# Reshaping a minibinder on a flavodoxin-like protein

The surface this 65-residue minibinder covers is a helical stretch rich in hydrophobic side chains, bordered by basic residues and neighbouring loops. It belongs to a flavodoxin-like domain-containing protein from the PVC group of bacteria, and the sequence shown may be just one domain of that protein.

Target sequence: MKTLVVFYSRTGHTRSVAQRLASRLNADLEELKERADRTGVFGFLKGGRDAIQKRPAVLYPVRKNPADYDMVIIGSPIWAFTICPAVRTYLSNHASSIKRMASFCTHGGGGPSKSYTEAEKLLGKPLAATLALRDKAVKRGECDAAITAFVGTITATPA

Starting binder: QYSYKYFDKQFFEQVKKEVKKEYGDLNDKEVAEVLKEKLKNEGIEDEEDVEFIKSFIEAWEKFYQ

Computed backbone of the complex, before any changes:
Amino acid sequence: MKTLVVFYSRTGHTRSVAQRLASRLNADLEELKERADRTGVFGFLKGGRDAIQKRPAVLYPVRKNPADYDMVIIGSPIWAFTICPAVRTYLSNHASSIKRMASFCTHGGGGPSKSYTEAEKLLGKPLAATLALRDKAVKRGECDAAITAFVGTITATPA
Amino acid sequence: QYSYKYFDKQFFEQVKKEVKKEYGDLNDKEVAEVLKEKLKNEGIEDEEDVEFIKSFIEAWEKFYQ
């Protein structure tokens, strides 16, 4: 019913998917912002280190309260086999306020890896639905069937 | 070390893409040289960050030797 899409995006792939999901579900959007500089090759390298080491991010304040929503959809790029630090930190801070959660990820070719397991661990309950998309498929606009199926799963599952 | 476990071929290829964005196409030796020079020039104060980046460059050189 009332849905929030919360995501982090470094290069725009995750943002593109989040925006499409929000349009399809008439959902609100929350793009996570963190203080760490993830730009350039060193930003990329440190991002992977921070993700695998489960380091917290320093997030700028969020604008949406997840407790106001029936469904929260979490979107993350896959960094070093897992969710990125911004998404990990958001879940650590807000899991108790999330009624139901679905998850999507974008990846370079390695698949979702540990992202669903880690998200469920932080949430404390199963995910309602999952979606994994290759960065190239997102860039080429070749995601519609997968997005439609994911939306169908979310809207067919009652609270 | 666990940091070396995710330094696999797929990760190194992603680093090549990042390097290409900043510096254009480089061969494997040139990537290492550019990263060493970048590390010197950026004046990063966090010693843990510096040591991590050094460890990556060493892993890169070992992988592509």
């Amino acid at each position: 019913m009332k849905t929030l899409v919360v995501f982090y995006s470094r290069t725009g792939h995750t943002r593109s998917v989040a925006q499409r999901l929000a349009s399809r579900l008439n959902a609100d959007l929350e793009e996570l912002k963190e203080r760490a500089d993830r730009t350039g090759v060193f930003g990329f390298l440190k991002g992977g280190r921070d993700a695998i080491q489960k380091r917290p991010a320093v997030l700028y304040p969020v604008r949406k309260n997840p407790a106001d929503y029936d469904m929260v959809i979490i979107g993350s790029p896959i960094w070093a086999f897992t969710i990125c630090p911004a998404v990990r930190t958001y879940l650590s801070n807000h899991a108790s306020s999330i009624k139901r959660m679905a998850s999507f990820c974008t990846h370079g070719g390695g698949g979702p890896s540990k992202s669903y397991t880690e998200a469920e661990k932080l949430l404390g309950k199963p995910l309602a639905a999952t979606l994994a998309l290759r960065d190239k498929a997102v860039k080429r606009g070749e995601c519609d069937a997968a997005i439609t199926a994911f939306v169908g799963t979310i809207t067919a599952t009652p609270a | 070390q666990y940091s070396y476990k995710y330094f696999d071929k797929q990760f190194f290829e992603q680093v090549k893409k990042e390097v290409k964005k900043e510096y254009g196409d480089l061969n494997d030796k040139e990537v290492a040289e550019v990263l060493k020079e970048k590390l010197k020039n950026e004046g990063i104060e966090d010693e843990e960050d510096v040591e991590f980046i050094k460890s990556f460059i060493e892993a890169w050189e070992k992988f592509y030797q």

Every structure and every effect on binding described here is a computed prediction, not a measurement. Each mutant is built from and compared with the incumbent, the best design so far. Substitutions are always in the binder, and target residues are identified as such.

## 1. p.Phe11Tyr

Phe11, in the binder's first helix, rests against target Phe44 and Leu45. Changing it to tyrosine is predicted to be advantageous, and this mutant becomes the incumbent. Tyr11 touches the same residues. The retained ring presumably preserves the hydrophobic fit, but the contacts do not reveal what the hydroxyl adds.

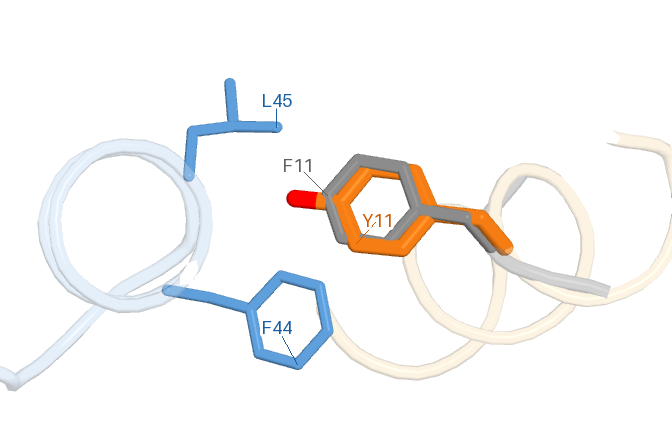
Position 11 changes from Phe to Tyr beside target Phe44 and Leu45, with the old side chain gray, the new one orange and target residues blue. Dashes in these pictures mark polar contacts in a single prediction; some don't hold up in repeat predictions, and the text doesn't count them.

## 2. p.Glu18Asp

Glu18, also in helix 1, forms a salt bridge with target Arg10 and lies against target Val41 and Phe44. Shortening it to aspartate is predicted to be severely damaging. Asp18 keeps the salt bridge and Val41 but no longer reaches Phe44. Charge alone seems insufficient: glutamate's extra methylene probably lets it pack as well.

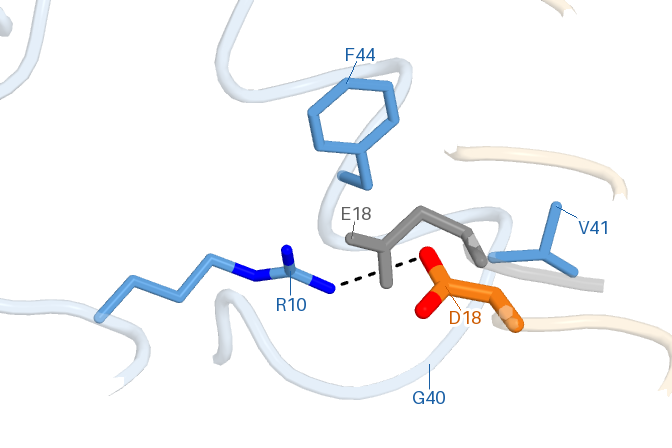
The p.Glu18Asp substitution is shown with target Arg10, Gly40, Val41 and Phe44.

## 3. p.Leu39Tyr

In helix 2, Leu39 meets the ring of target Phe42. A tyrosine here is predicted to be damaging. Tyr39 still contacts Phe42 and gains no other partner, so its broad, rigid ring may simply fit less well than leucine.

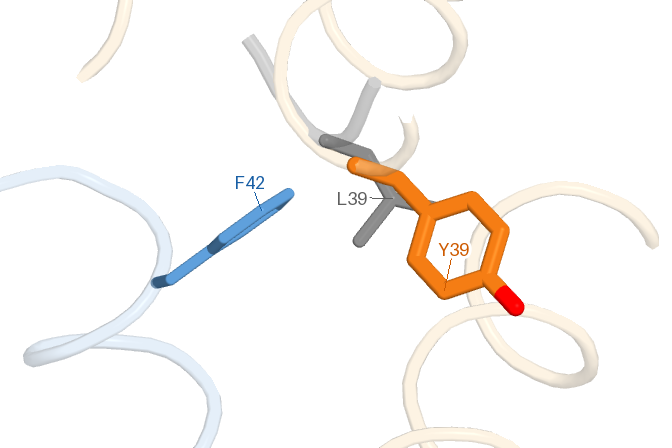
Target Phe42 is drawn beside p.Leu39Tyr.

## 4. p.Phe56Val

Phe56 extends from helix 3 to target Leu45. Replacing it with valine is predicted to be highly damaging. Val56 still touches Leu45, yet binder Tyr11 loses target Phe44, and binder Tyr6 loses target Gly48 and its hydrogen bond to the target Arg49 backbone. The large ring likely supports the arrangement of other interface residues.

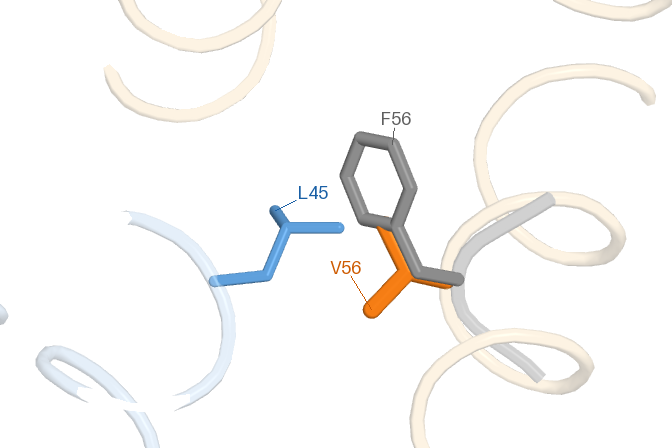
This view shows p.Phe56Val and target Leu45.

## 5. p.Lys38Tyr

Lys38, in helix 2, lies along target Val41 and Phe42. The switch to tyrosine is predicted to be strongly damaging. Tyr38 keeps only Phe42, and nearby contacts reshuffle: binder Leu35 moves from Val41 to Phe42, Leu39 loses Phe42, and Val19 picks up Val41. Lysine's flexible hydrocarbon stem may follow this surface better than a ring can.

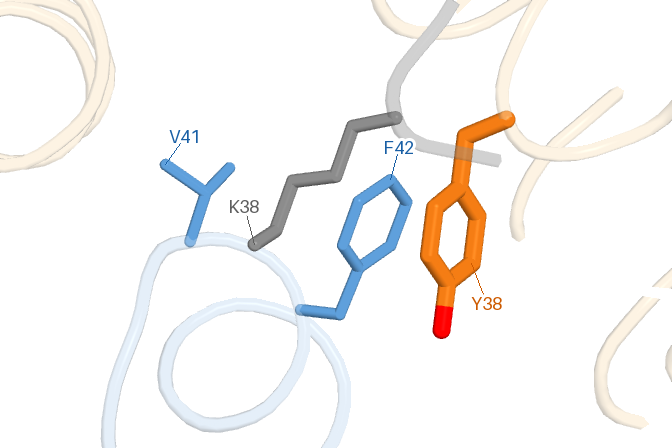
The p.Lys38Tyr substitution appears with target Val41 and Phe42.

## 6. p.Leu39Phe

Leu39, the neighbour of target Phe42, now becomes phenylalanine. This substitution is predicted to be damaging. Phe39 keeps the contact, while binder Tyr6 loses target Gly48 and the backbone of binder Glu48 gains a hydrogen bond to target Arg49. Since both aromatics fare worse than leucine, ring shape or bulk is a likelier problem than tyrosine's hydroxyl.

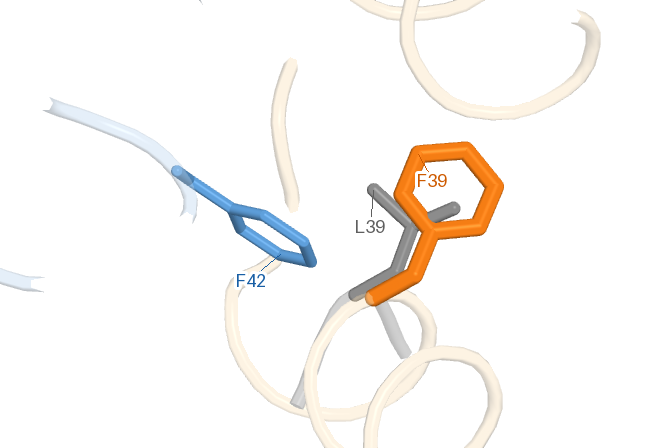
Here p.Leu39Phe is shown next to target Phe42.

## 7. p.Tyr6Ala and p.Phe52Ile

Tyr6, in the N-terminal loop, contacts target Gly48, Ile52, Ala80 and Phe81 and hydrogen-bonds to the target Arg49 backbone. Phe52, in helix 3, leans on target Leu45 and Arg49. Changing them to alanine and isoleucine is predicted to be very damaging. Ala6 has no lasting target contact and Ile52 retains only Arg49, although the binder's Glu48 backbone gains a hydrogen bond to that arginine. Lost aromatic packing is the likely cause, but the cost cannot be divided between the substitutions.

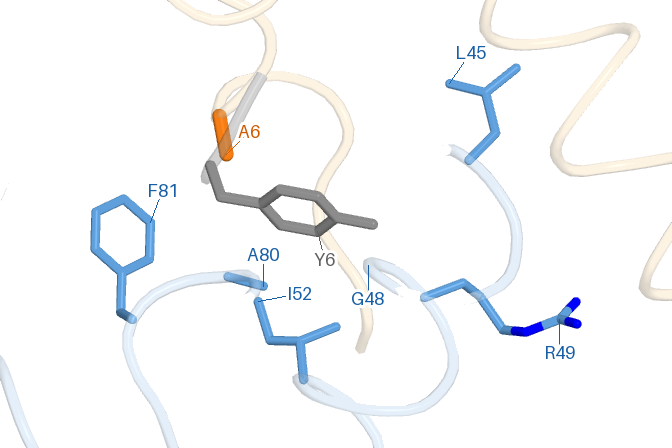
The p.Tyr6Ala substitution is shown among target Leu45, Gly48, Arg49, Ile52, Ala80 and Phe81.

## 8. p.Asp8Tyr

Asp8, in the loop before helix 1, only grazes target Phe81. Tyrosine in its place is predicted to be damaging. Tyr8 finds no stable partner. Binder Phe7 gains Phe81, but Tyr6 loses target Gly48, Ile52 and the Arg49 backbone hydrogen bond, suggesting that position 8 helps set the loop's shape.

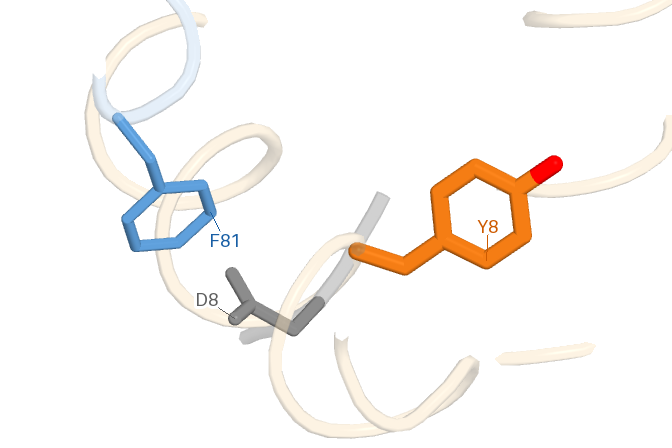
Target Phe81 accompanies p.Asp8Tyr in this view.

## 9. p.Asn27Asp and p.Glu42Asp

The loop residue Asn27 makes no persistent target contact, while Glu42 in helix 2 sits against target Phe42. Turning both into aspartate is predicted to be tolerated, with essentially no change, so the incumbent stays. Asp27 remains off the interface and Asp42 just brushes Phe42. That packing may matter little, unless the substitutions offset each other.

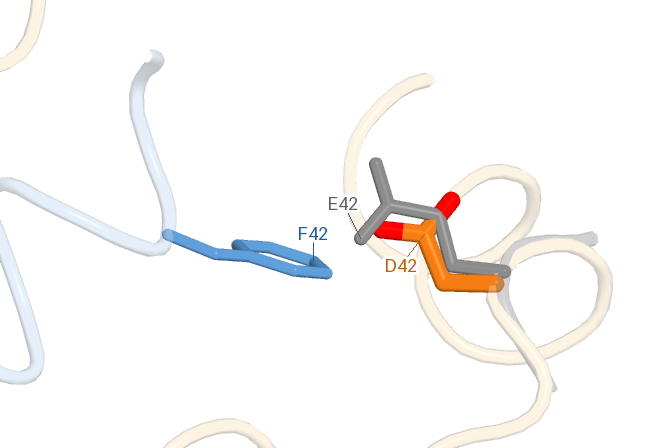
The p.Glu42Asp substitution is drawn beside target Phe42.

## 10. p.Glu18Leu

Glu18, which pairs with target Arg10 and covers target Val41 and Phe44, becomes leucine. The mutant is predicted to be damaging. Leu18 preserves the packing but cannot form the salt bridge, and binder Glu22 loses its hydrogen bond to the Val41 backbone. Taken with the larger penalty for aspartate, this suggests the site needs both reach and negative charge.

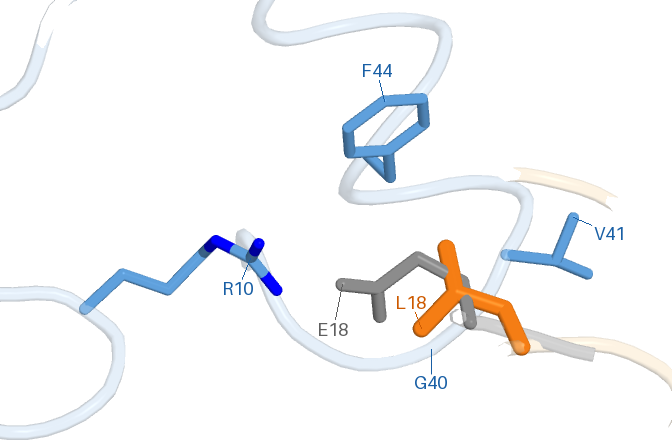
Target Arg10, Gly40, Val41 and Phe44 surround p.Glu18Leu.

## 11. p.Gln1Asn and p.Tyr2Met

At the N-terminus, Gln1 has no steady partner and Tyr2 skims target Gln53. Substituting asparagine and methionine is predicted to be advantageous, and both join Tyr11 in the new incumbent. Neither new residue holds a target contact, so the contacts leave the gain unexplained, and neither substitution can be credited alone.

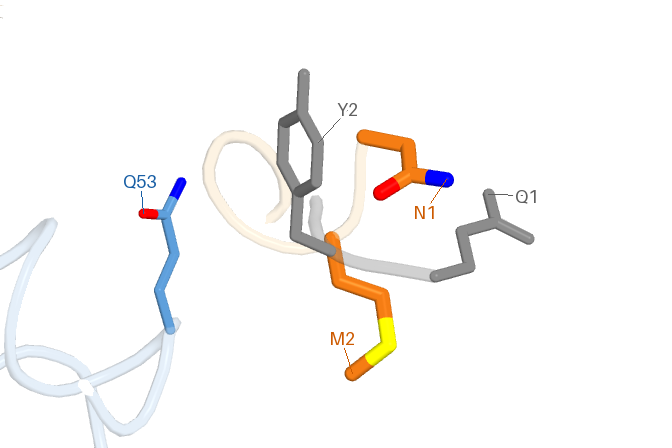
The substitutions p.Gln1Asn and p.Tyr2Met are shown with target Gln53.

## 12. p.Lys5Pro

Lys5, just before Tyr6 in the loop, has no consistent contact with the target. Proline here is predicted to be advantageous and is carried into the incumbent. Pro5 nestles against target Ile52 and Phe81. Its nonpolar ring suits these hydrophobic partners, and its restricted backbone may also steady the loop.

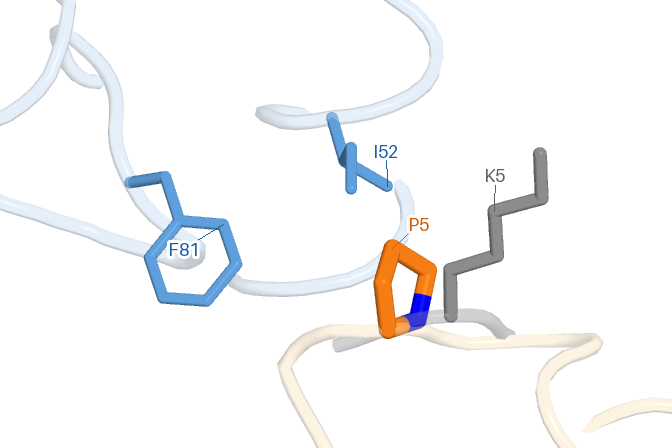
The p.Lys5Pro substitution appears beside target Ile52 and Phe81.

## 13. p.Glu18Ser and p.Leu35Trp

Glu18 engages target Arg10, Val41 and Phe44, and Leu35 in helix 2 also touches Val41. Introducing serine and tryptophan together is predicted to be severely damaging. Ser18 keeps only Phe44, while Trp35 spans Val41 and target Phe42. Binder Val19 gains Val41, but Pro5 and Tyr6 each lose part of their hold. The missing salt bridge and the added bulk could both contribute.

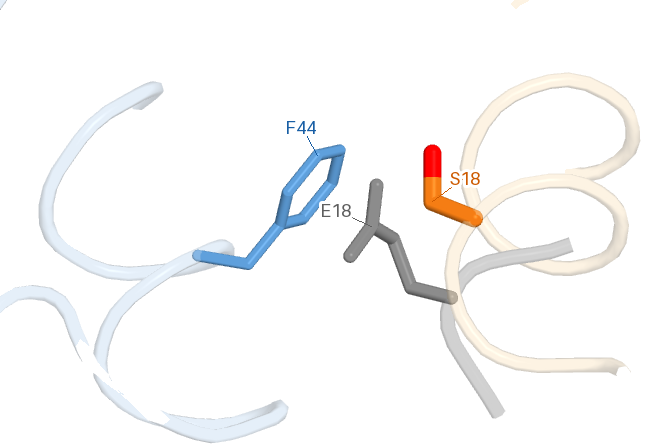
The p.Glu18Ser substitution is shown near target Phe44, with the old binder superimposed on the new pose.

## 14. p.Glu22Gln and p.Leu35Gln

Glu22, in helix 1, hydrogen-bonds to the backbone of target Val41, the residue Leu35 rests on. Glutamine at both positions is predicted to be highly damaging. Those interactions survive and binder Tyr23 gains Val41, but Lys38 loses Val41 and Leu39 loses target Phe42. A polar amide at 35 may unsettle the hydrophobic cluster, though removing the charge at 22 could matter too.

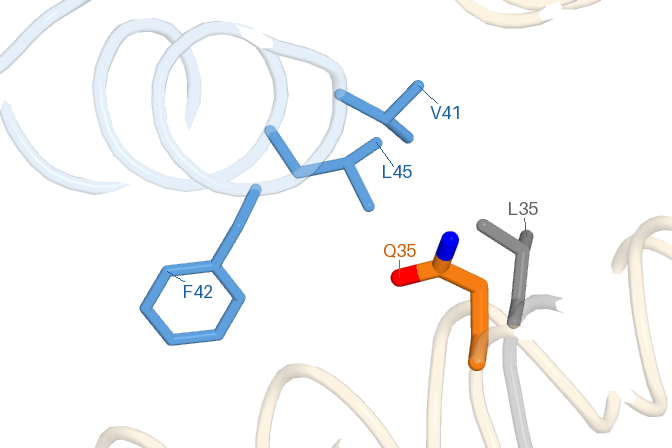
Target Val41, Phe42 and Leu45 are drawn around p.Leu35Gln.

## 15. p.Glu42Met

Binder Glu42, which lies against target Phe42, becomes methionine. The substitution is predicted to be tolerated, an effectively neutral result that leaves the incumbent in place. Met42 maintains the contact. As the mutant containing Asp42 is also neutral, this position appears fairly indifferent to charge and length.

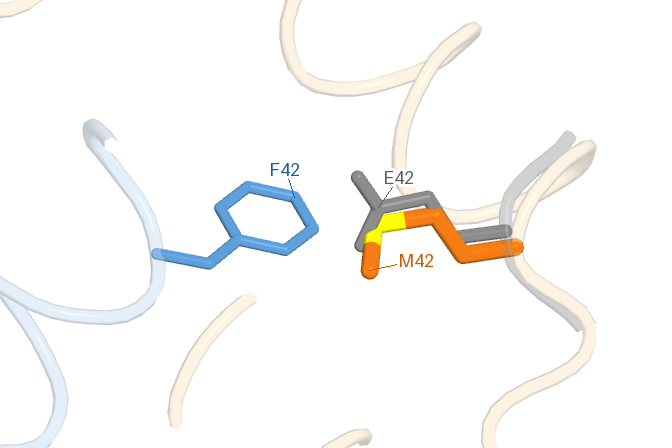
This close-up shows p.Glu42Met with target Phe42.

## 16. p.Asp8Asn and p.Tyr11Phe

Asp8 lightly touches target Phe81, and Tyr11 covers target Phe44 and Leu45. Changing them to asparagine and the original phenylalanine is predicted to be strongly damaging. Both keep the same partners, so the contacts offer no explanation. The result agrees with the earlier preference for Tyr11, but the loss of aspartate may share responsibility.

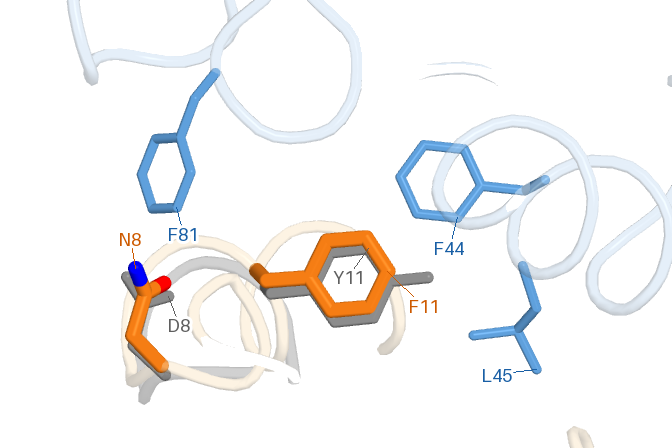
The substitutions p.Asp8Asn and p.Tyr11Phe appear with target Phe44, Leu45 and Phe81.

## 17. p.Tyr11Arg

Tyr11, seated on target Phe44 and Leu45, becomes arginine. The change is predicted to be very damaging. Arg11 makes no stable target contact, and binder Tyr6 loses target Ile52 and the Arg49 backbone hydrogen bond. A flexible, charged side chain is probably a poor replacement for a ring on this hydrophobic patch.

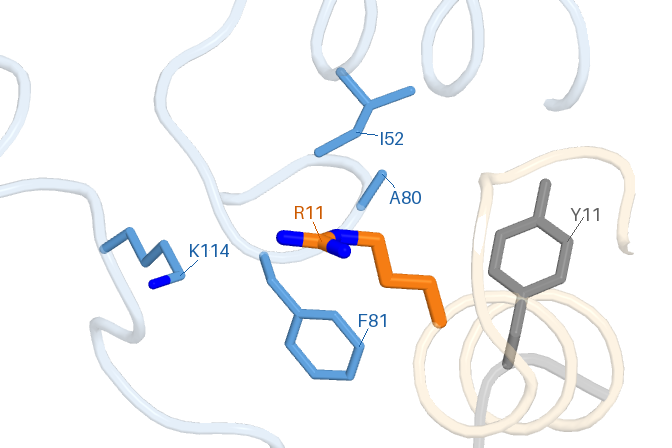
The p.Tyr11Arg substitution is shown with target Ile52, Ala80, Phe81 and Lys114, the old binder overlaid on the new pose.

## What this target wants from a binder

The best design carries p.Gln1Asn, p.Tyr2Met, p.Lys5Pro and p.Phe11Tyr. It is predicted to bind far better than the starting design, and its interface is modelled with confidence.

Final binder: NMSYPYFDKQYFEQVKKEVKKEYGDLNDKEVAEVLKEKLKNEGIEDEEDVEFIKSFIEAWEKFYQ

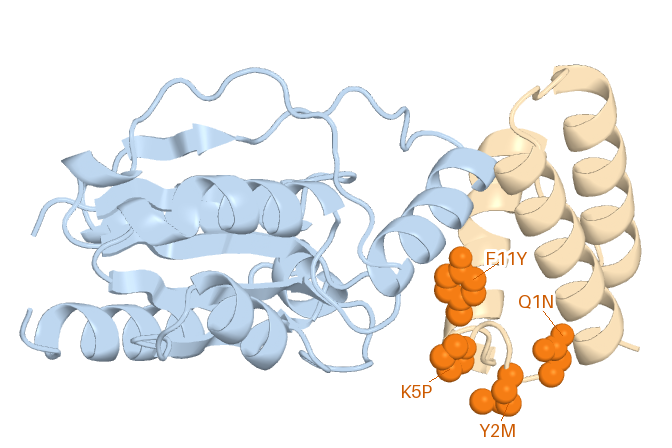
The whole final complex is shown with the target pale blue, the binder pale orange and the side chains that differ from the start as orange spheres.

The predictions favor aromatic cover for target Phe44 and Leu45, with tyrosine at binder position 11 and phenylalanine at 56. Near target Val41 and Phe42, they favor the aliphatic chains of Lys38 and Leu39 over rings. Binder position 18 does best with glutamate, which both packs and pairs with target Arg10.

In the N-terminal loop, the predictions favor Pro5 against target Ile52 and Phe81, along with the unexplained Asn1 and Met2 pair. They also support keeping Asp8 and, on the evidence of double substitutions only, Tyr6, Glu22, Leu35 and Phe52. The salt bridges from binder Glu48 to target Arg55 and from binder Asp49 to target Lys46 and Arg49 remain untested, while binder position 42 looks permissive.

The changes to avoid are shrinking the interface aromatics, putting arginine at 11, shortening or neutralizing Glu18, and adding rings at 8, 38 or 39.